Designing a minibinder against an MmcQ/YjbR family protein

The target, an MmcQ/YjbR family DNA-binding protein from Bacillota: MKKEEIFEYVQKQYGTIPEYLWSKLPDSAVLRHKNGKWYAVIMTVEKSKLGLEGNDLVDIMDVKCDPEMTSMIIQTYGFLPGYHMNKRHWITILLDGSFSEAKILDFLDMSYDLIDGAGRKEENVSGLQ

The starting design, a minibinder of 63 residues: MKNLTKEELAKEIVDMIEDGDDDPLEFFEAAVGLDKDQLKEIKKLVKKLPKEETIEAIKKMLQ

Co-folded model of the target and the binder:
């Protein structure tokens, strides 16, 4: 699944528009819940910065994950400790074609649900999403 | 698609710390050059100072 397809999905499913917060990281797209919290970050990164072999660029997706699941799943190819994120609560998923679209979206939806349930902020009184 | 100003970045950092959702703070080491000691200092300032004073202190660190 390509990152552009992920952006289309979250716009339709959650109303999310990617945010590019930093000039030094122009390819780092933040996906933010209405409550102000991040539920994903999509980036293009050199494999060497991830501890992988080669100089090739790879797209990655950071998502929030249950800490017990995080410690187990990073032992599987295509999952890494959360890049630039808290590594107890976040994982990095390689968008290199190893995972089906359905599996990528399952992790994305899981992260959204964790963030939706974790907030103690009051939502906007409008009630629209 | 706009990059945030230093003031907007400082507000984002303060809001994350005040909301108890500071998981993304490591991103700011890579993105704006704040190191771990500066991030620890920022967390202390959020607890001690009013929001506007904390924002100004962070903006000076970003220079």
């Amino acid at each position: 699944m390509k990152k552009e397809e992920i952006f289309e999905y979250v716009q339709k499913q959650y109303g999310t528009i990617p945010e590019y917060l930093w000039s030094k990281l122009p390819d780092s797209a933040v996906l933010r819940h209405k409550n102000g919290k991040w539920y994903a970050v999509i980036m293009t990164v050199e494999k060497s910065k991830l501890g992988l072999e080669g100089n090739d660029l790879v797209d990655i997706m950071d998502v929030k994950c249950d800490p017990e699941m995080t410690s187990m799943i990073i032992q599987t190819y295509g999952f890494l400790p959360g890049y630039h994120m808290n590594k107890r609560h976040w994982i990095t998923i390689l968008l290199d074609g190893s995972f089906s679209e359905a599996k990528i979206l399952d992790f994305l939806d899981m992260s959204y649900d964790l963030i939706d349930g974790a907030g103690r902020k009051e939502e906007n009184v409008s009630g629209l999403q | 698609m706009k990059n945030l100003t230093k003031e907007e970045l400082a507000k984002e950092i303060v809001d994350m710390i005040e909301d108890g959702d500071d998981d993304p703070l490591e991103f700011f080491e890579a993105a704006v050059g704040l190191d771990k000691d500066q991030l620890k200092e920022i967390k202390k300032l959020v607890k001690k100072l009013p929001k506007e004073e904390t924002i100004e202190a962070i903006k000076k660190m970003l220079q």

The site on the target consisted mostly of loops, spanning Y20 to P26, N35 to W38 and H84 to H89, with strands contributing R32, V41, M43, K64 and W90. It mixed aromatic and aliphatic side chains with positively charged ones. The starting design could not be placed on the target with confidence. All structures and effects on binding described here were computed by a predictive model, not measured in a laboratory.

Trial 1. With L4D and A31D, the binder was predicted to bind less avidly than the starting design. Both edits put a negative charge in place of a nonpolar side chain, one in the binder's opening loop and one in helix 2. Neither design had a reliable placement, so contacts could not explain the result. The starting design remained the current lead.

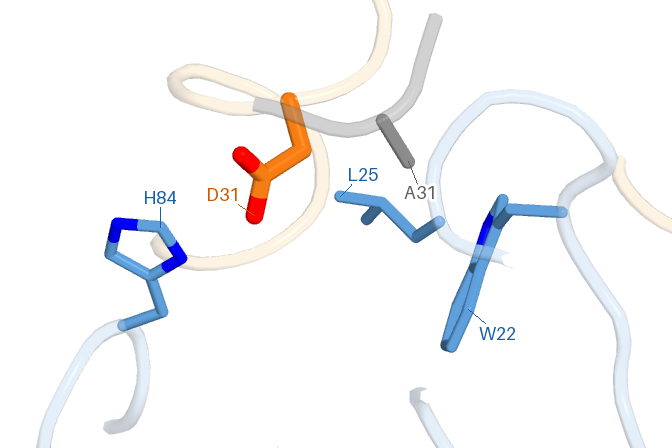
A31D is shown with the old side chain in gray, the new one in orange, and target residues W22, L25 and H84 in blue. Only one of the repeated predictions is pictured each time, with dashes for its possible hydrogen bonds; the text goes by what most predictions agree on, which may be fewer bonds.

Trial 2. The edits evaluated were M16L, D21W and F27H, and the result was a looser predicted binder than the current lead. They lay in helix 1, the following loop and helix 2, respectively. The binder's position stayed uncertain, no single edit could be blamed, and all were dropped.

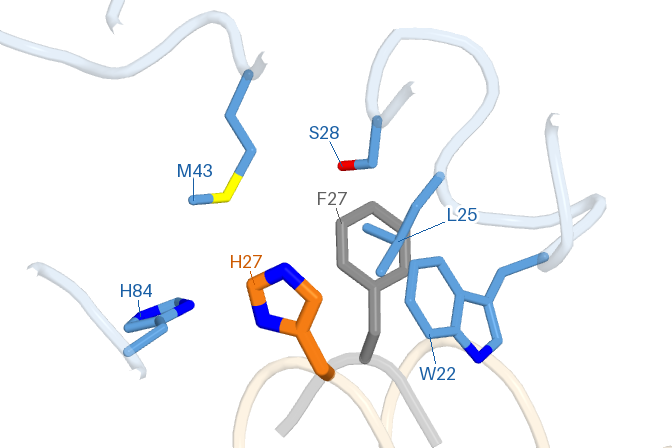
F27H is shown with target residues W22, L25, S28, M43 and H84, with the old binder laid onto the new pose.

Trial 3. For N3Y with F27I, the prediction was tighter binding than the current lead. The binder now took a definite position. Its loop residue Y3 lay against target Y20, L21, W22, S23 and P26. In helix 2, I27 nestled among target W22, L25, W38, M43 and H84, and its backbone hydrogen-bonded to that of H84. Both side chains plausibly buried nonpolar surface, though this trial could not separate their contributions. Both edits were carried forward.

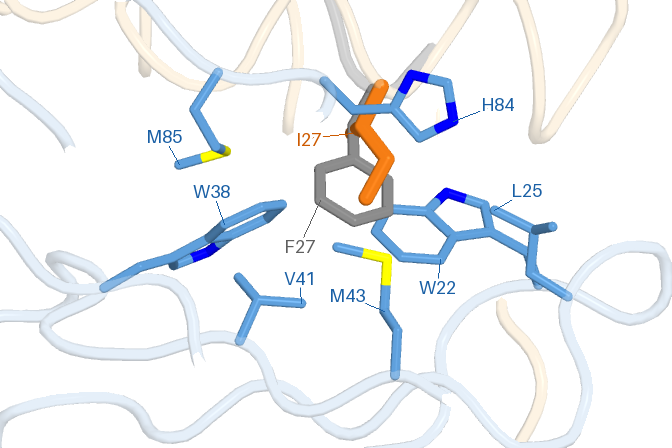
F27I is shown with target residues W22, L25, W38, V41, M43, H84 and M85.

Trial 4. With I17V, the binder was expected to bind about as before. Neither isoleucine nor the smaller valine at this helix 1 position made lasting contact with the target, which probably explained the indifference. The current lead kept I17.

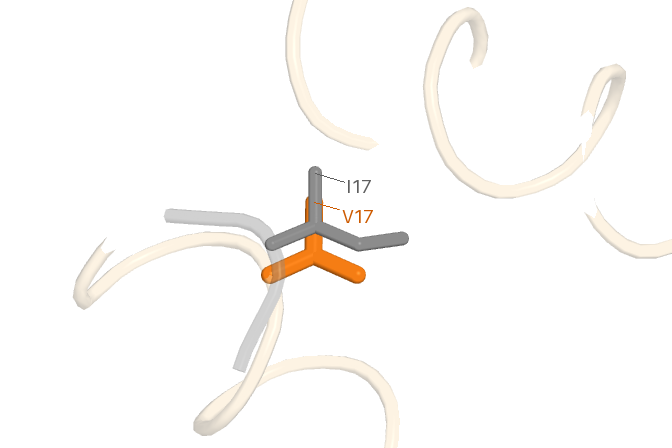
I17V is shown with no target residue close enough to be drawn.

Trial 5. Here M16L was evaluated alone, and it gave a tighter modelled binder than the current lead. In helix 1, methionine and leucine both rested against target W38, so the contacts did not explain the gain. The branched, less flexible leucine may have fitted the indole ring better. The edit was kept.

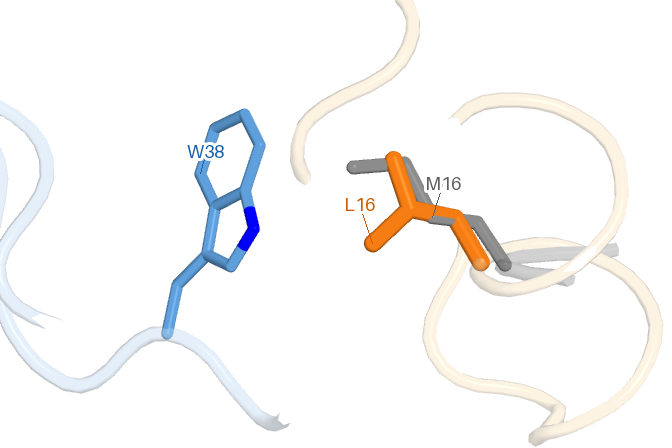
M16L is shown with target residue W38.

Trial 6. For D19N, the computed outcome was looser binding than the current lead. In helix 1, D19 had only grazed target K37. N19 hydrogen-bonded to that lysine through its backbone, and binder D21 also came against it. These added contacts did not account for the decline, although removing a negative charge near a lysine may have cost some attraction. The edit was not kept.

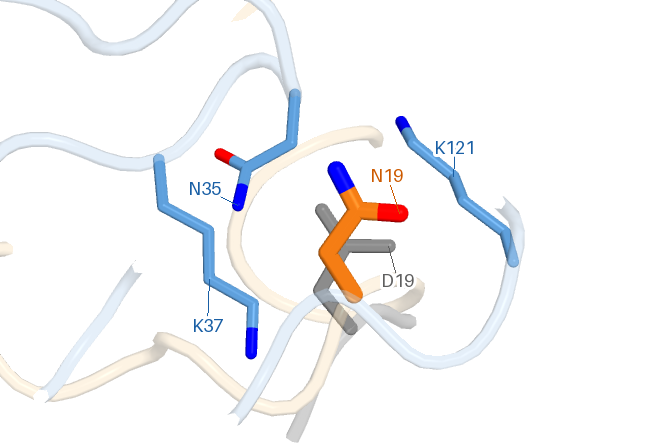
D19N is shown with target residues N35, K37 and K121.

Trial 7. With D19N, D21Q and P24A, the binder was predicted to bind far more avidly. In the loop between helices 1 and 2, D21 had formed a salt bridge with target K64; Q21 instead lay against target K37 and W38 and hydrogen-bonded to the W38 backbone. Binder N19 leaned on K37 too. In helix 2, A24 kept proline's contact with target W38 but not with M85. Elsewhere, binder E12 reached target L21, and binder D23 lost a hydrogen bond to target H89 while its backbone gained one to W90. Since D19N alone had been unfavorable, the gain probably depended on D21Q, P24A or the combination. All three edits entered the current lead.

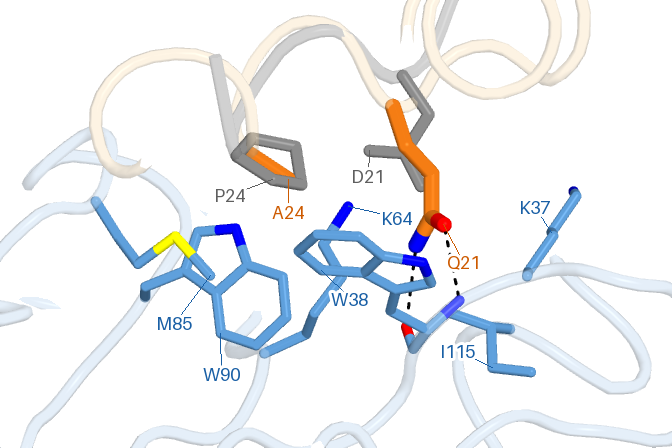
D21Q and P24A are shown with target residues K37, W38, K64, M85, W90 and I115.

Trial 8. Under evaluation were D23E, A30I and A31L, which gave a far looser predicted binder than the current lead. Binder D23 had formed a salt bridge with target K64 and hydrogen bonds with N86 and W90, while A30 had touched target H84 and A31 had touched target W22 and L25. With all three helix 2 side chains enlarged, the binder could no longer be placed reliably. Crowding was a plausible cause, and the edits were dropped.

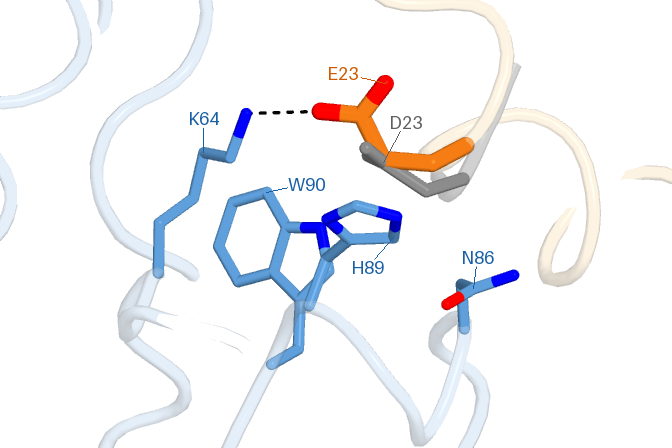
D23E is shown with target residues K64, N86, H89 and W90.

Trial 9. For the reversion I27F, modelled binding was far looser than the current lead's. Phenylalanine kept all of isoleucine's partners and the backbone hydrogen bond to target H84, and even reached target S28 and V41. Touching more residues was thus no guarantee of a better fit: the rigid ring may have been too large for this nonpolar pocket. I27 stayed.

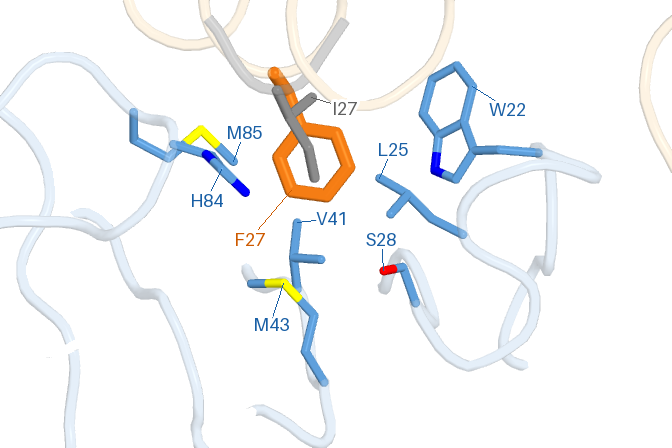
I27F is shown with target residues W22, L25, S28, V41, M43, H84 and M85.

Trial 10. With Y3T and L16F, the binder was expected to bind far less avidly. Of tyrosine's partners on the target loop, the small threonine retained only S23. F16 still met target W38, but binder E12 no longer rested against that ring, and binder D23 lost its packing and its backbone hydrogen bond with target W90. Lost coverage at position 3, added bulk at 16, or both could have been responsible. Neither edit was kept.

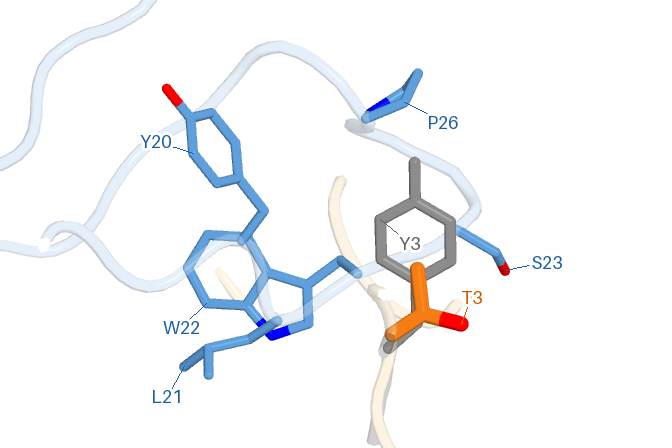
Y3T is shown with target residues Y20, L21, W22, S23 and P26.

Trial 11. The edit evaluated was D23F, and the result was a far looser computed binder than the current lead. F23 lay against target M85, N86 and W90 and preserved the backbone hydrogen bond with N86, but the salt bridge to K64 and the hydrogen bonds to W90 disappeared. Binder E26 also lost touch with target M85. A bulky nonpolar ring apparently could not replace aspartate's polar interactions, and D23 stayed.

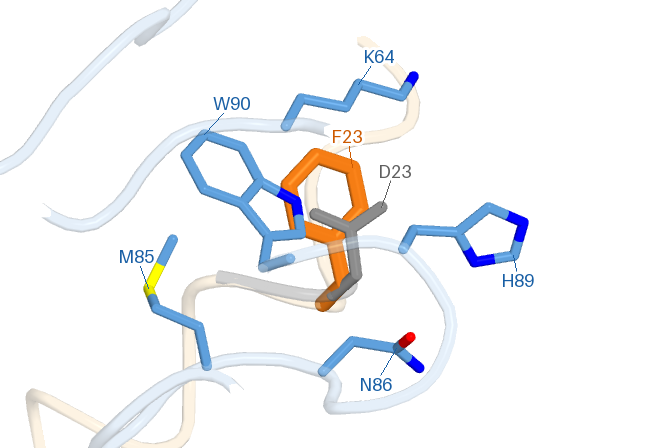
D23F is shown with target residues K64, M85, N86, H89 and W90.

Trial 12. For the reversion Y3N, the prediction was looser binding than the current lead. Asparagine touched only target S23, giving up Y20, L21, W22 and P26. This trial isolated binder position 3 and suggested that a broad ring covered the target loop better than a short polar group did. Y3 was retained.

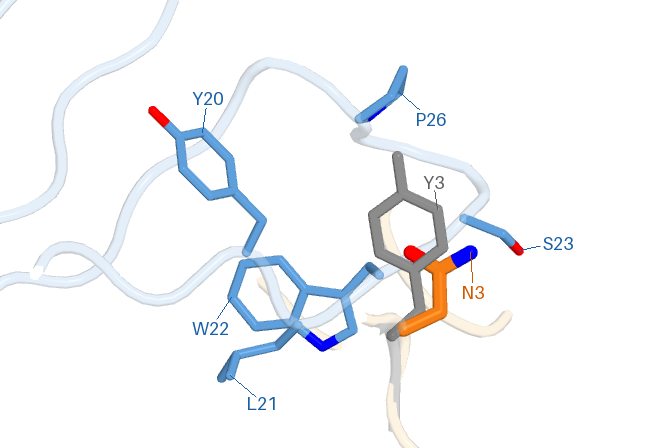
Y3N is shown with target residues Y20, L21, W22, S23 and P26.

Trial 13. With L4V, D23Y and A24V, the binder was modelled as binding far less avidly. V4 still touched target L21 but lacked L4's backbone hydrogen bond to it. Y23 sat against target K64, N86, H89 and W90 without aspartate's salt bridge or hydrogen bonds, and V24 added target M85 and W90 to its contact with W38. Binder N19 parted from target K37, and binder E26 lost its contact with target H84 and its salt bridge to K87. The lost polar bonds probably outweighed the new packing, though no edit was isolated. All were dropped.

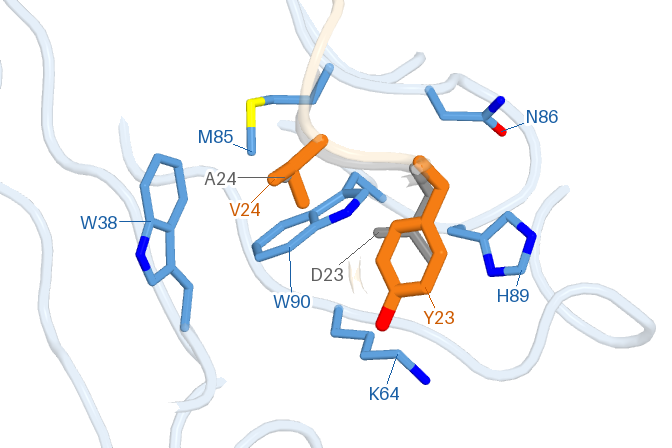
D23Y and A24V are shown with target residues W38, K64, M85, N86, H89 and W90.

Trial 14. Evaluated together, Y3F, N19M and D23A gave a looser predicted binder than the current lead. F3 kept all of tyrosine's partners, and M19 touched target G36 as well as K37. A23 still met target N86 and H89 and kept the backbone hydrogen bond with N86, but lost K64 and W90. That loss was the most visible explanation, although the other edits may have contributed. The current lead was unchanged.

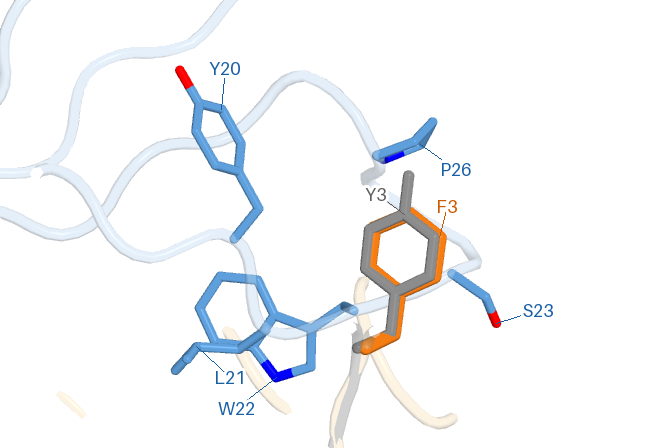
Y3F is shown with target residues Y20, L21, W22, S23 and P26.

Trial 15. For E26G with A30V, computed binding was far looser than the current lead's. In helix 2, E26 had lain along target H84 and M85 and formed a salt bridge with K87, whereas glycine merely brushed H84. V30 touched target H84 as alanine had, and binder A24 gained contact with target W90. The lost salt bridge, glycine's tendency to destabilize helices and valine's extra bulk were all possible causes. Both edits were discarded.

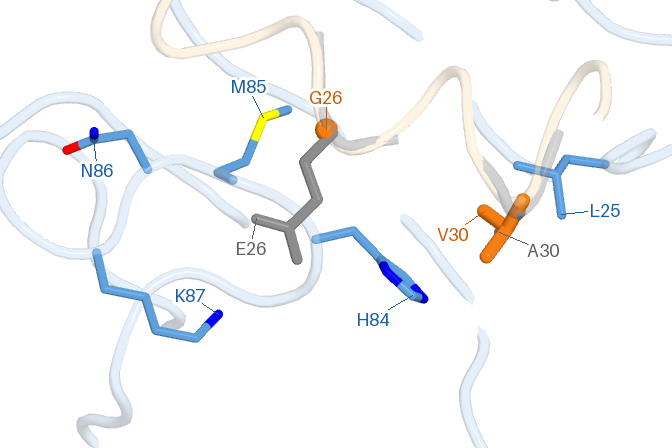
E26G and A30V are shown with target residues L25, H84, M85, N86 and K87.

Trial 16. With Y3L, E12W and Q21L, the binder was predicted to bind far less avidly. In helix 1, E12 had formed a salt bridge with target R32, hydrogen-bonded to W38 and rested against L21 and W38. The edits removed that carboxylate, along with the ring of binder Y3 and the Q21 amide that had bonded to the target's backbone. The variant had no dependable placement, so the damage could not be apportioned. None of the edits was kept.

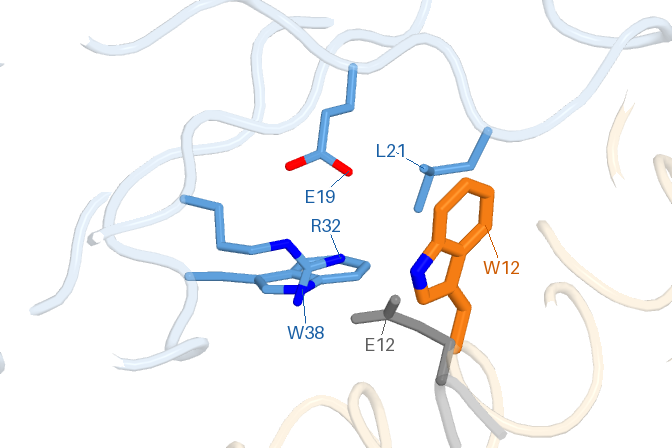
E12W is shown with target residues E19, L21, R32 and W38.

Trial 17. This time E26G and A30V were evaluated with K51R, giving a far looser modelled binder than the current lead. G26 again lacked the salt bridge to target K87, V30 stayed against target H84, and binder A24 gained target W90. Binder D23 also lost its backbone hydrogen bond to W90. In helix 4, neither K51 nor R51 engaged the target steadily, so the decline probably came from the helix 2 pair. The edits were dropped.

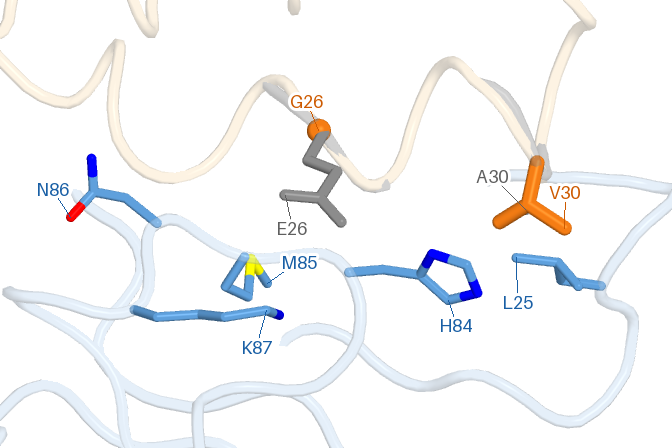
E26G and A30V are shown with target residues L25, H84, M85, N86 and K87.

Trial 18. For K2V, D23L and A31R, the expected outcome was far looser binding than the current lead. K2, in the binder's opening loop, had only skimmed target Y20. D23L removed the charge that had paired with target K64, and A31R put a long, charged side chain where a methyl group had met target W22 and L25. Either could have been disruptive, but the variant's position was too uncertain to tell. The current lead stood.

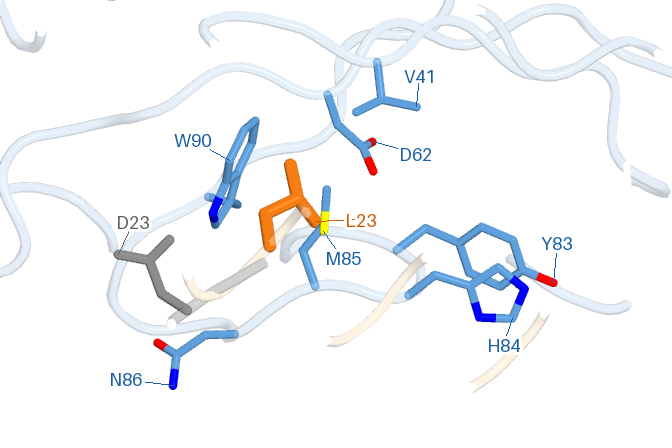
D23L is shown with target residues V41, D62, Y83, H84, M85, N86 and W90, with the variant laid onto the earlier design's pose.

The best design overall came from trial 7 and carried N3Y, M16L, D19N, D21Q, P24A and F27I. It was predicted to bind far better than the starting design, and its interface was modelled with confidence.

Its sequence: MKYLTKEELAKEIVDLIENGQDDALEIFEAAVGLDKDQLKEIKKLVKKLPKEETIEAIKKMLQ

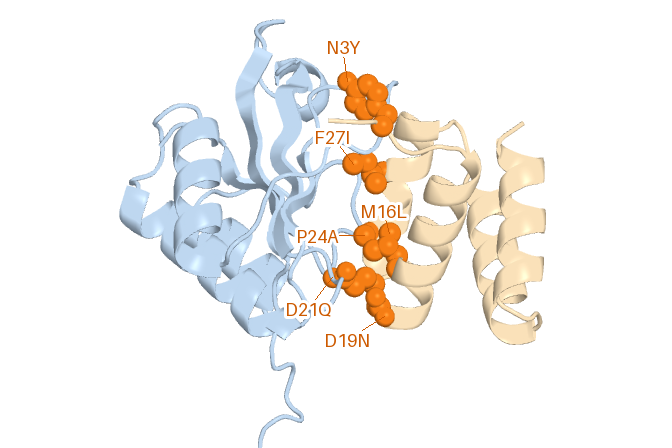
The whole final complex is shown with the target in pale blue, the binder in pale orange, and side chains that differ from the start as orange spheres.

Taken together, the predictions favored well-fitted nonpolar contacts around target W22 and W38. Single edits supported isoleucine over phenylalanine at binder position 27, leucine over methionine at 16, and tyrosine over asparagine at 3, where an aromatic ring covered the target loop from Y20 to P26.

They also favored acidic side chains facing the target's positive charges: binder D23 with target K64, binder E26 with target K87, and binder E12 with target R32. The evidence was strongest for D23, which also hydrogen-bonded to target N86 and W90; the other two were changed only alongside other edits. Support for binder N19 and Q21 beside target K37 and W38, and for small alanines at binder positions 24, 30 and 31, likewise came only from combinations.

The changes to avoid, by these predictions, were adding bulk to the contact face of helix 2, putting a short polar side chain at position 3, making D19N on its own, and giving up the salt bridges at positions 12, 23 and 26.